The starting design was a 74-residue minibinder against the bacterial CRISPR-associated endoribonuclease Cas2. All structures and outcomes described here are predictions from a structural model and remain unverified by experiment.

Target sequence: MFIVITYDVVEDDRRTRLSKMLCDFGRRVQKSVFECVLTEKQYLDLKARLDRQIDHEVDTIRYYHLCQRCVPAVEFTGTGTGPEDETDGVIIV

Starting design: SERRWRRSLRRAVAYAEETGIPDEHRFIIIFLDALVGMLQGRREEALREARRRMRPFGEAAFQEAKRLLREAVQ

Computed backbone of the complex, before any changes:
Amino acid sequence: MFIVITYDVVEDDRRTRLSKMLCDFGRRVQKSVFECVLTEKQYLDLKARLDRQIDHEVDTIRYYHLCQRCVPAVEFTGTGTGPEDETDGVIIV
Amino acid sequence: SERRWRRSLRRAVAYAEETGIPDEHRFIIIFLDALVGMLQGRREEALREARRRMRPFGEAAFQEAKRLLREAVQ
């Protein structure tokens, strides 16, 4: 499965740890944006590991499922609110 | 395919860097949200929402994003 992962992590040490972890699973395309090719098992393991690394009060991770043969979707964890009106249709898995 | 939208994403990132888009991360998030909608077959809705959300970045930024999103799903 092809996943693009983006994150908004407030604290520098947490952000660095996330970045290092994601480098083991995918390719960085921007400071906080990674392209990953994962099996379902790898994806679930990665989500669990990333979930343990963030502060759910202020951090956000977004998972973009970009496989045209599946149902493309956005998943995200955490509650770091974007002030964006544009995200009215926010999809939470 | 996958090859087209990956190229479009990388071009969107390059565009944001080259033109000095303020808050590049937010621009890329809006692009990715729109890309999901395009791949779901909701082209008109995805572009309308991207235009609205990209208004702070200017019309030129939206027009470039629109071009890249259309290429991504051809």
């Amino acid at each position: 499965m092809f996943i693009v992962i983006t994150y908004d992590v407030v604290e520098d040490d947490r952000r660095t740890r996330l970045s290092k972890m994601l480098c083991d699973f995918g390719r960085r395309v921007q400071k906080s944006v990674f392209e990953c090719v994962l099996t379902e098992k790898q994806y679930l393991d990665l989500k669990a590991r990333l979930d343990r690394q963030i502060d759910h009060e202020v951090d956000t991770i977004r998972y973009y499922h970009l496989c045209q043969r599946c149902v493309p979707a956005v998943e995200f964890t955490g509650t770091g609110t974007g002030p964006e009106d544009e995200t009215d249709g926010v999809i939470i898995v | 395919s996958e090859r087209r939208w990956r190229r479009s994403l990388r071009r969107a990132v390059a565009y944001a860097e080259e033109t000095g888009i303020p808050d590049e991360h937010r621009f890329i998030i809006i692009f990715l949200d729109a890309l999901v909608g395009m791949l779901q077959g909701r082209r008109e809705e995805a572009l309308r929402e991207a235009r609205r959300r990209m208004r702070p970045f200017g019309e030129a930024a939206f027009q470039e994003a629109k071009r890249l999103l259309r290429e991504a799903v051809q």

The binder laid two helices across the target's strands. From helix 1, E2, W5 and R6 packed on target F2, W5 and L9 on target V4, and V13 on target Q30, while R6 and R10 formed salt bridges with target E35. From helix 2, I29, L32, L35, V36 and L39 covered a largely hydrophobic stretch including target V4, T6, Y64, L66 and P72. Binder D33 added a salt bridge to target R62 and a hydrogen bond to target Y64.

## Variant 1

Set against the starting design, W5→Q/R53→K was predicted to bind better. Binder Q5 gave up the tryptophan's packing on target F2, V4 and L66 but kept the hydrogen bond to the L66 backbone, suggesting that a large ring was unnecessary. Binder L9 gained contact with target V29, and position 53 in helix 3 only grazed the target before and after. This became the working design.

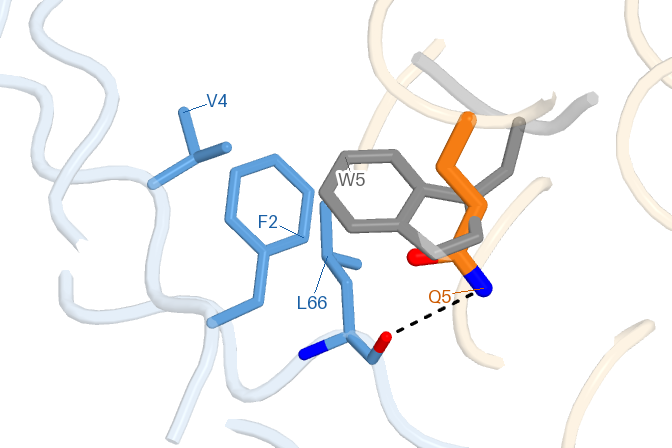
W5→Q near target F2, V4 and L66, with the old side chain gray, the new one orange and target residues blue. In every panel, a dashed line is a polar contact in that particular model; some don't hold up in repeat predictions, and the text doesn't count them.

## Variant 2

D33→E/Q40→F looked like a far worse binder than the working design in the model, which could not place it reliably. Binder D33 had bonded to target R62 and Y64, and the longer glutamate may have upset that geometry despite keeping the charge. Phenylalanine also added bulk where binder Q40 had only brushed target A73.

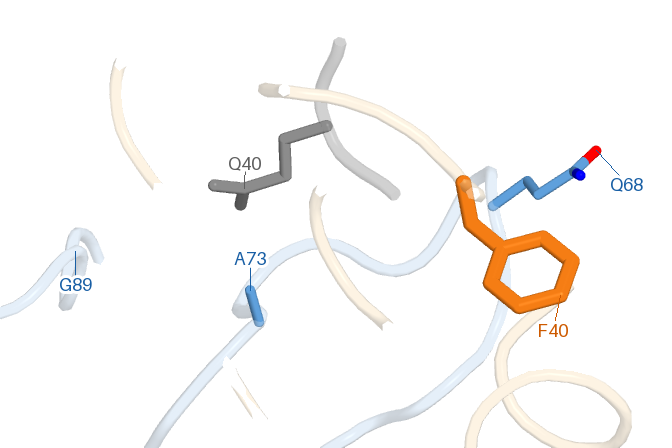
Q40→F, overlaid on the earlier pose, with target Q68, A73 and G89.

## Variant 3

For predicted binding, L9→Y/L32→M was strongly detrimental, leaving no dependable pose. Both binder leucines had packed on target V4, with L9 also reaching target V29 and L32 target Y64. A polar-tipped ring and a flexible methionine may have fitted this shared patch poorly.

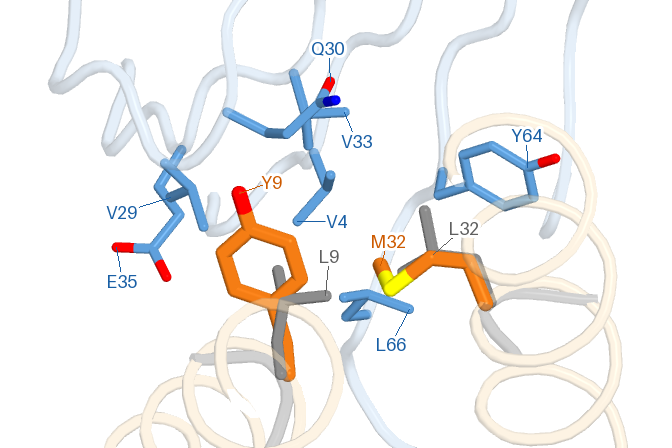
L9→Y/L32→M, overlaid on the earlier pose, around target V4, V29 and Y64.

## Variant 4

With E2→Q/L32→K in the binder, predicted affinity fell sharply and the placement became uncertain. Binder E2 had rested on target F2, and glutamine preserved its shape. The likelier cause was the lysine, which brought a charge to the position facing target V4 and Y64.

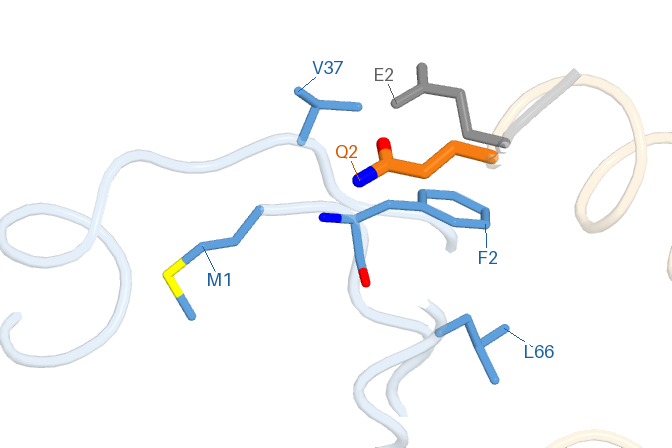
E2→Q, overlaid on the earlier pose, with target M1, F2, V37 and L66.

## Variant 5

Compared with the working design, E17→A/V36→Y was computed to bind far worse. Binder position 17 had no lasting target contact in either form. Binder Y36 kept the valine's packing on target A73 and V74 and added P72, so lost contacts did not explain the result. The ring may have been too bulky for close seating.

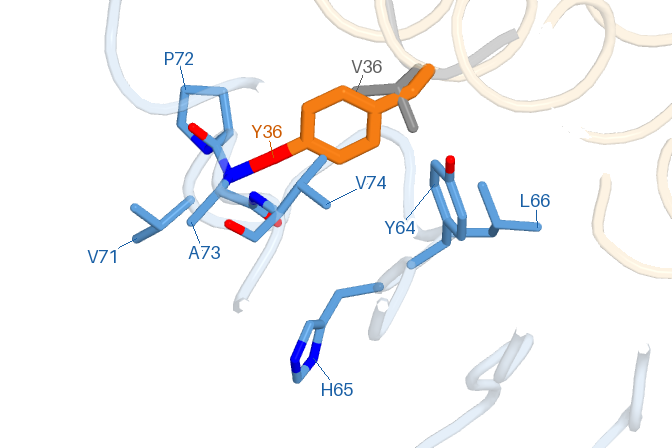
V36→Y with target Y64, P72, A73 and V74.

## Variant 6

R6→A/Q40→K appeared in the model to bind neither better nor worse, and was not retained. Binder A6 scarcely reached target F2 and E35, on which the arginine had packed. Binder K40, however, packed on target P72, and binder E2 gained a hydrogen bond to the target Q68 backbone, perhaps offsetting the loss.

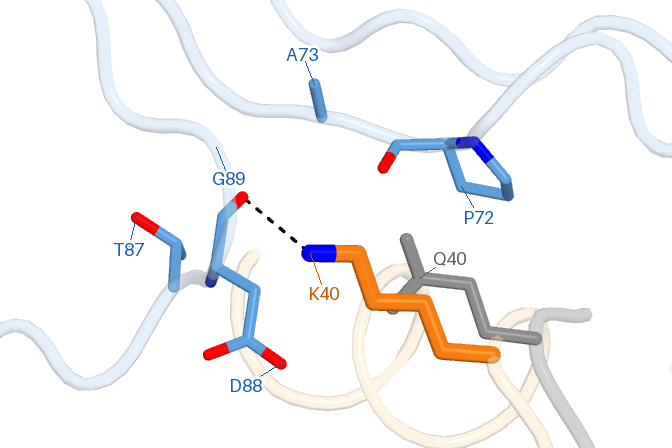
Q40→K with target P72, A73 and D88.

## Variant 7

E2→L/I29→V was highly unfavorable for modelled binding. Binder positions 2 and 29 still packed on target F2 and R62, respectively. Elsewhere, binder Q5 lost its hydrogen bond to the target L66 backbone, L9 left target V29, and R6 approached the like-charged target R27. These changes suggested that helix 1 had shifted.

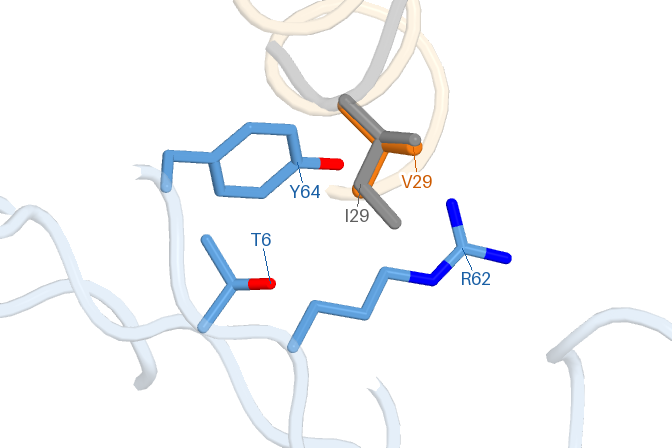
I29→V with target T6, R62 and Y64.

## Variant 8

When R10→D/V13→F was introduced, predicted affinity fell. Binder R10 had paired with target E35 while lying near the positive target R27; aspartate reversed this, pairing with R27 but sitting near E35. Charge reversal thus exchanged one repulsion for another. Binder F13 packed on target V29 and V33 instead of Q30, while binder R6 and L9 lost their packing on target E35 and V29, respectively.

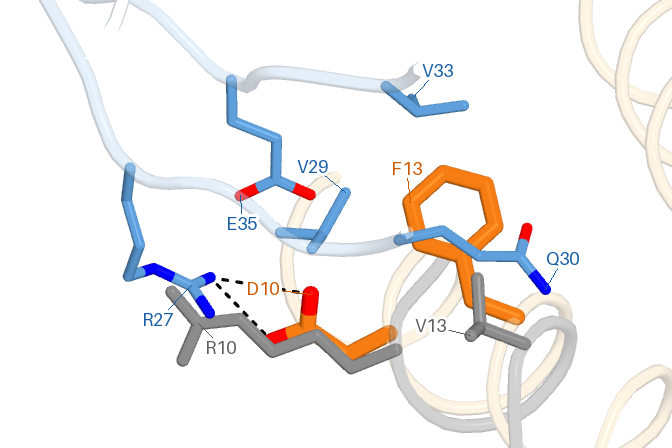
R10→D/V13→F with target R27, V29, Q30, V33 and E35.

## Variant 9

Relative to the working design, the predicted binding of R6→Y/Q40→L was far inferior, and no clear binding mode emerged. Tyrosine removed the positive charge of binder R6 beside target F2 and E35, and leucine replaced the polar binder Q40 near target A73. Since alanine had been tolerated at position 6 in variant 6, charge loss alone seemed an insufficient explanation.

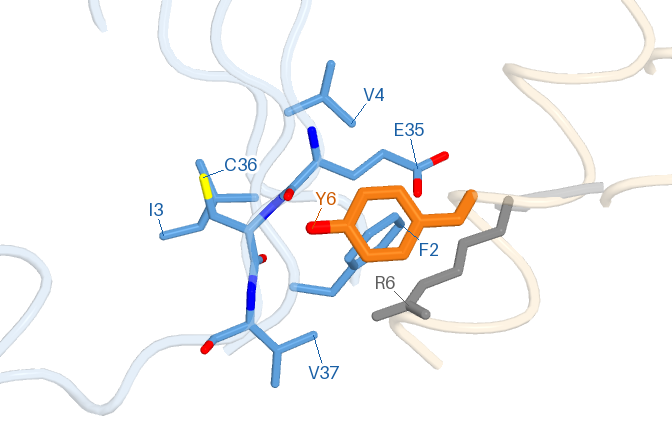
R6→Y, overlaid on the earlier pose, with target F2, V4 and E35.

## Variant 10

R6→E/L32→F looked like a much poorer binder in the model, with no trustworthy pose. Glutamate at binder position 6 could have repelled target E35, and phenylalanine at position 32 could have crowded target V4 and Y64.

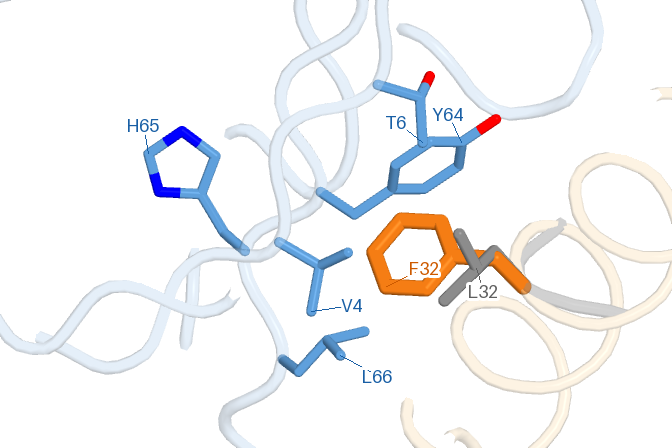
L32→F, overlaid on the earlier pose, with target V4, Y64 and L66.

## Variant 11

In terms of predicted binding, I29→V/D33→F was severely detrimental, and the complex could not be modelled with confidence. Valine only trimmed the binder side chain resting on target R62. Phenylalanine seemed more suspect, since it could reproduce neither the salt bridge from binder D33 to target R62 nor the hydrogen bond to target Y64.

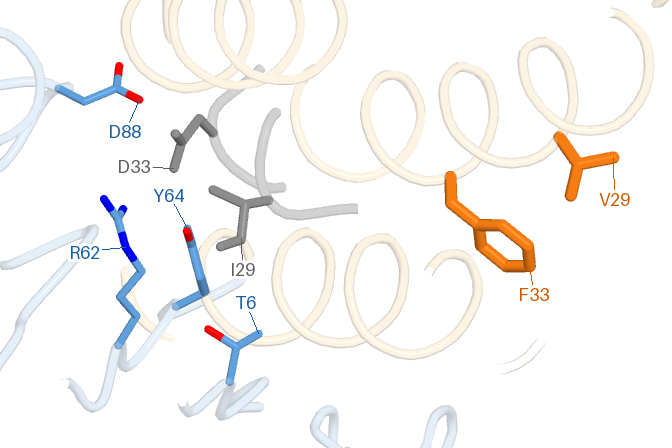
I29→V/D33→F, overlaid on the earlier pose, with target T6, R62 and Y64.

## Variant 12

Introducing L9→W/R10→Y lowered the predicted affinity. Binder W9 kept contact with target V4 and V29, reached V33 and hydrogen-bonded to E35. Binder Y10 hydrogen-bonded to target R27 and E35 but gave up the salt bridge. Binder R6 and V13 lost their packing on target E35 and Q30, respectively, so the rings may have gained contacts at their neighbors' expense.

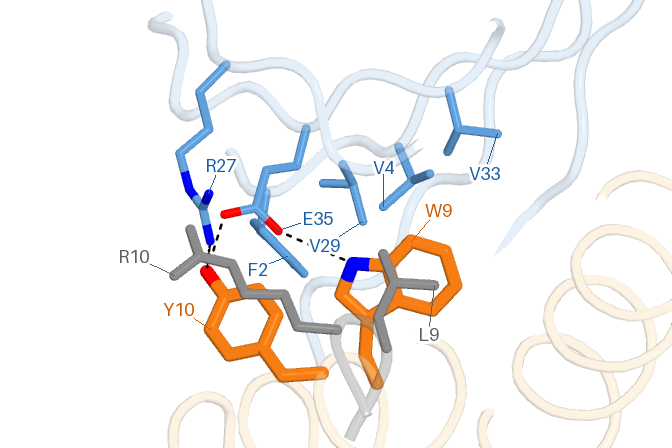
L9→W/R10→Y with target V4, R27, V29, V33 and E35.

## Variant 13

Set beside the working design, R6→V/L9→K was predicted to bind far more weakly and could not be positioned reliably. Lysine brought a charge to where binder L9 had packed on target V4 and V29. Valine, a poorer helix former, also replaced the binder arginine that had reached target F2 and E35.

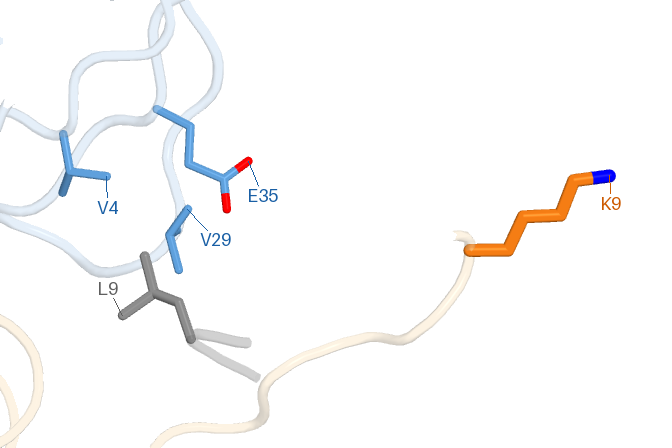
L9→K, overlaid on the earlier pose, with target V4, V29 and E35.

## Variant 14

R10→Q/L32→N emerged from the model as a far worse binder with no well-defined placement. Glutamine at binder position 10 could not form the salt bridge to target E35. At position 32, the polar asparagine was probably a poor substitute for leucine against target V4 and Y64.

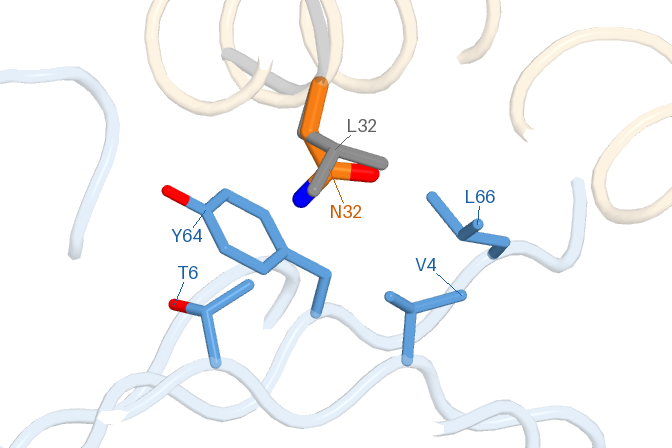
L32→N, overlaid on the earlier pose, with target V4, T6 and Y64.

## Variant 15

L32→G/R42→I was very damaging to predicted binding and gave no credible pose. Binder R42 lay in a loop without persistent target contact, which pointed to the glycine. It removed the side chain covering target V4 and Y64 and may also have loosened helix 2.

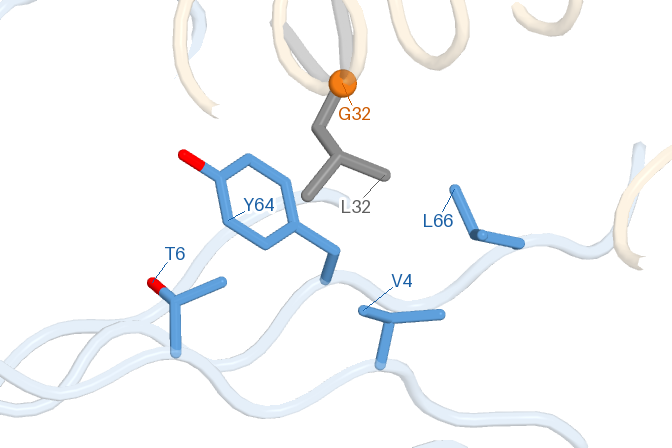
L32→G, overlaid on the earlier pose, with target V4, Y64 and L66.

## Variant 16

With H25→L/I29→L, computed affinity dropped steeply and the pose was left in doubt. Binder H25 had lightly touched target T6, Y7, Q30, S32 and V33, a partly polar site that may have suited leucine less well. At binder position 29, leucine shifted the branch point of the side chain that had packed on target R62.

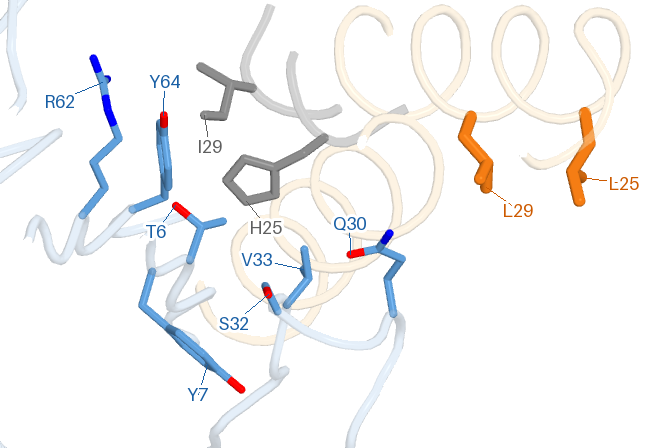
H25→L/I29→L, overlaid on the earlier pose, with target Y7, Q30 and R62.

## Variant 17

In predicted binding, I29→T/L35→M was indistinguishable from the working design, and it was not adopted. Binder T29 still packed on target R62 and M35 on target L66, although binder L9 lost contact with target V29. Threonine shares isoleucine's β-branching and methionine is hydrophobic like leucine, which may explain the tolerance.

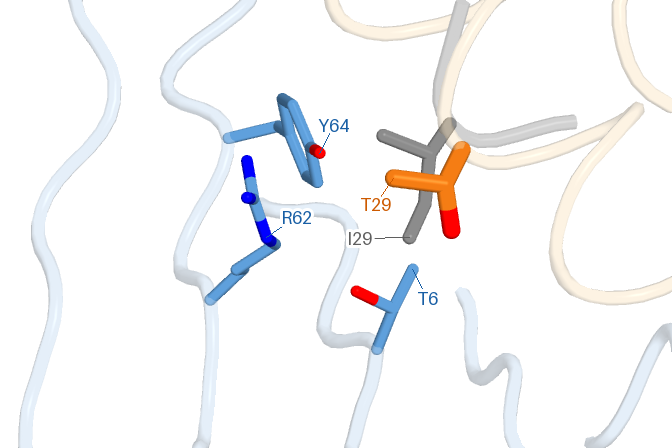
I29→T with target T6, R62 and Y64.

## Variant 18

A12→L/I29→V looked like a better binder than the working design in the model, and replaced it. Binder V29 kept the packing on target R62, and binder H25 now packed on target Y7. Binder L12, like the alanine, made no sustained target contact, so any contribution was probably indirect, perhaps through packing between the helices. I29→V had also appeared in the much poorer variants 7 and 11, so its effect could not be separated from those of its partner mutations.

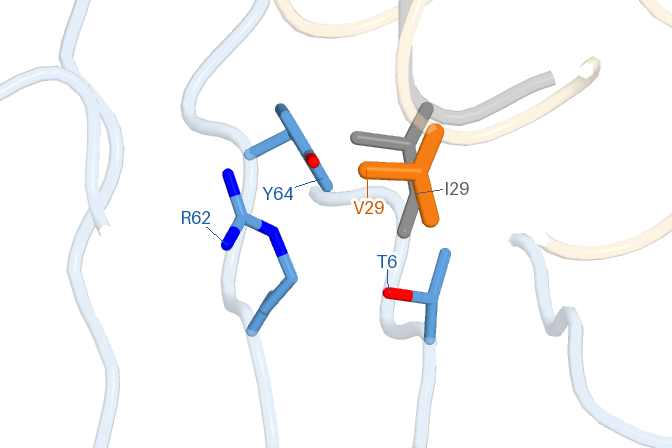
I29→V with target T6, R62 and Y64.

## Final design and interface preferences

Variant 18 was the best design overall, carrying W5→Q/A12→L/I29→V/R53→K. It had a confidently modelled interface and was predicted to bind far better than the starting design.

Final design: SERRQRRSLRRLVAYAEETGIPDEHRFIVIFLDALVGMLQGRREEALREARRKMRPFGEAAFQEAKRLLREAVQ

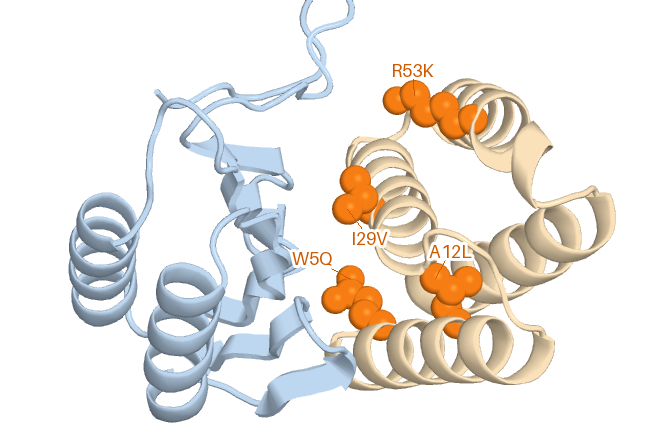
The final complex, with the target pale blue, the binder pale orange and side chains that differ from the start shown as orange spheres.

Because mutations came in pairs, preferences at single positions remained inferences. The predictions favored a hydrophobic core of moderately sized binder side chains: L9 on target V4 and V29, L32 on target V4 and Y64, V36 on target Y64 and P72 to V74, and leucine or methionine at position 35 on target L66. Every variant that replaced binder L9, L32 or V36 fared worse.

Around this core, the predictions favored binder D33 for target R62 and Y64, R10 for target E35, Q5 for the target L66 backbone, and H25 beside target Y7. A β-branched side chain suited binder position 29 against target R62, while positions 6 and 40 tolerated alanine and lysine together. The predictions argued against putting charged or polar groups in the core, removing its side chains, or adding aromatic bulk there, even when the larger rings made new contacts.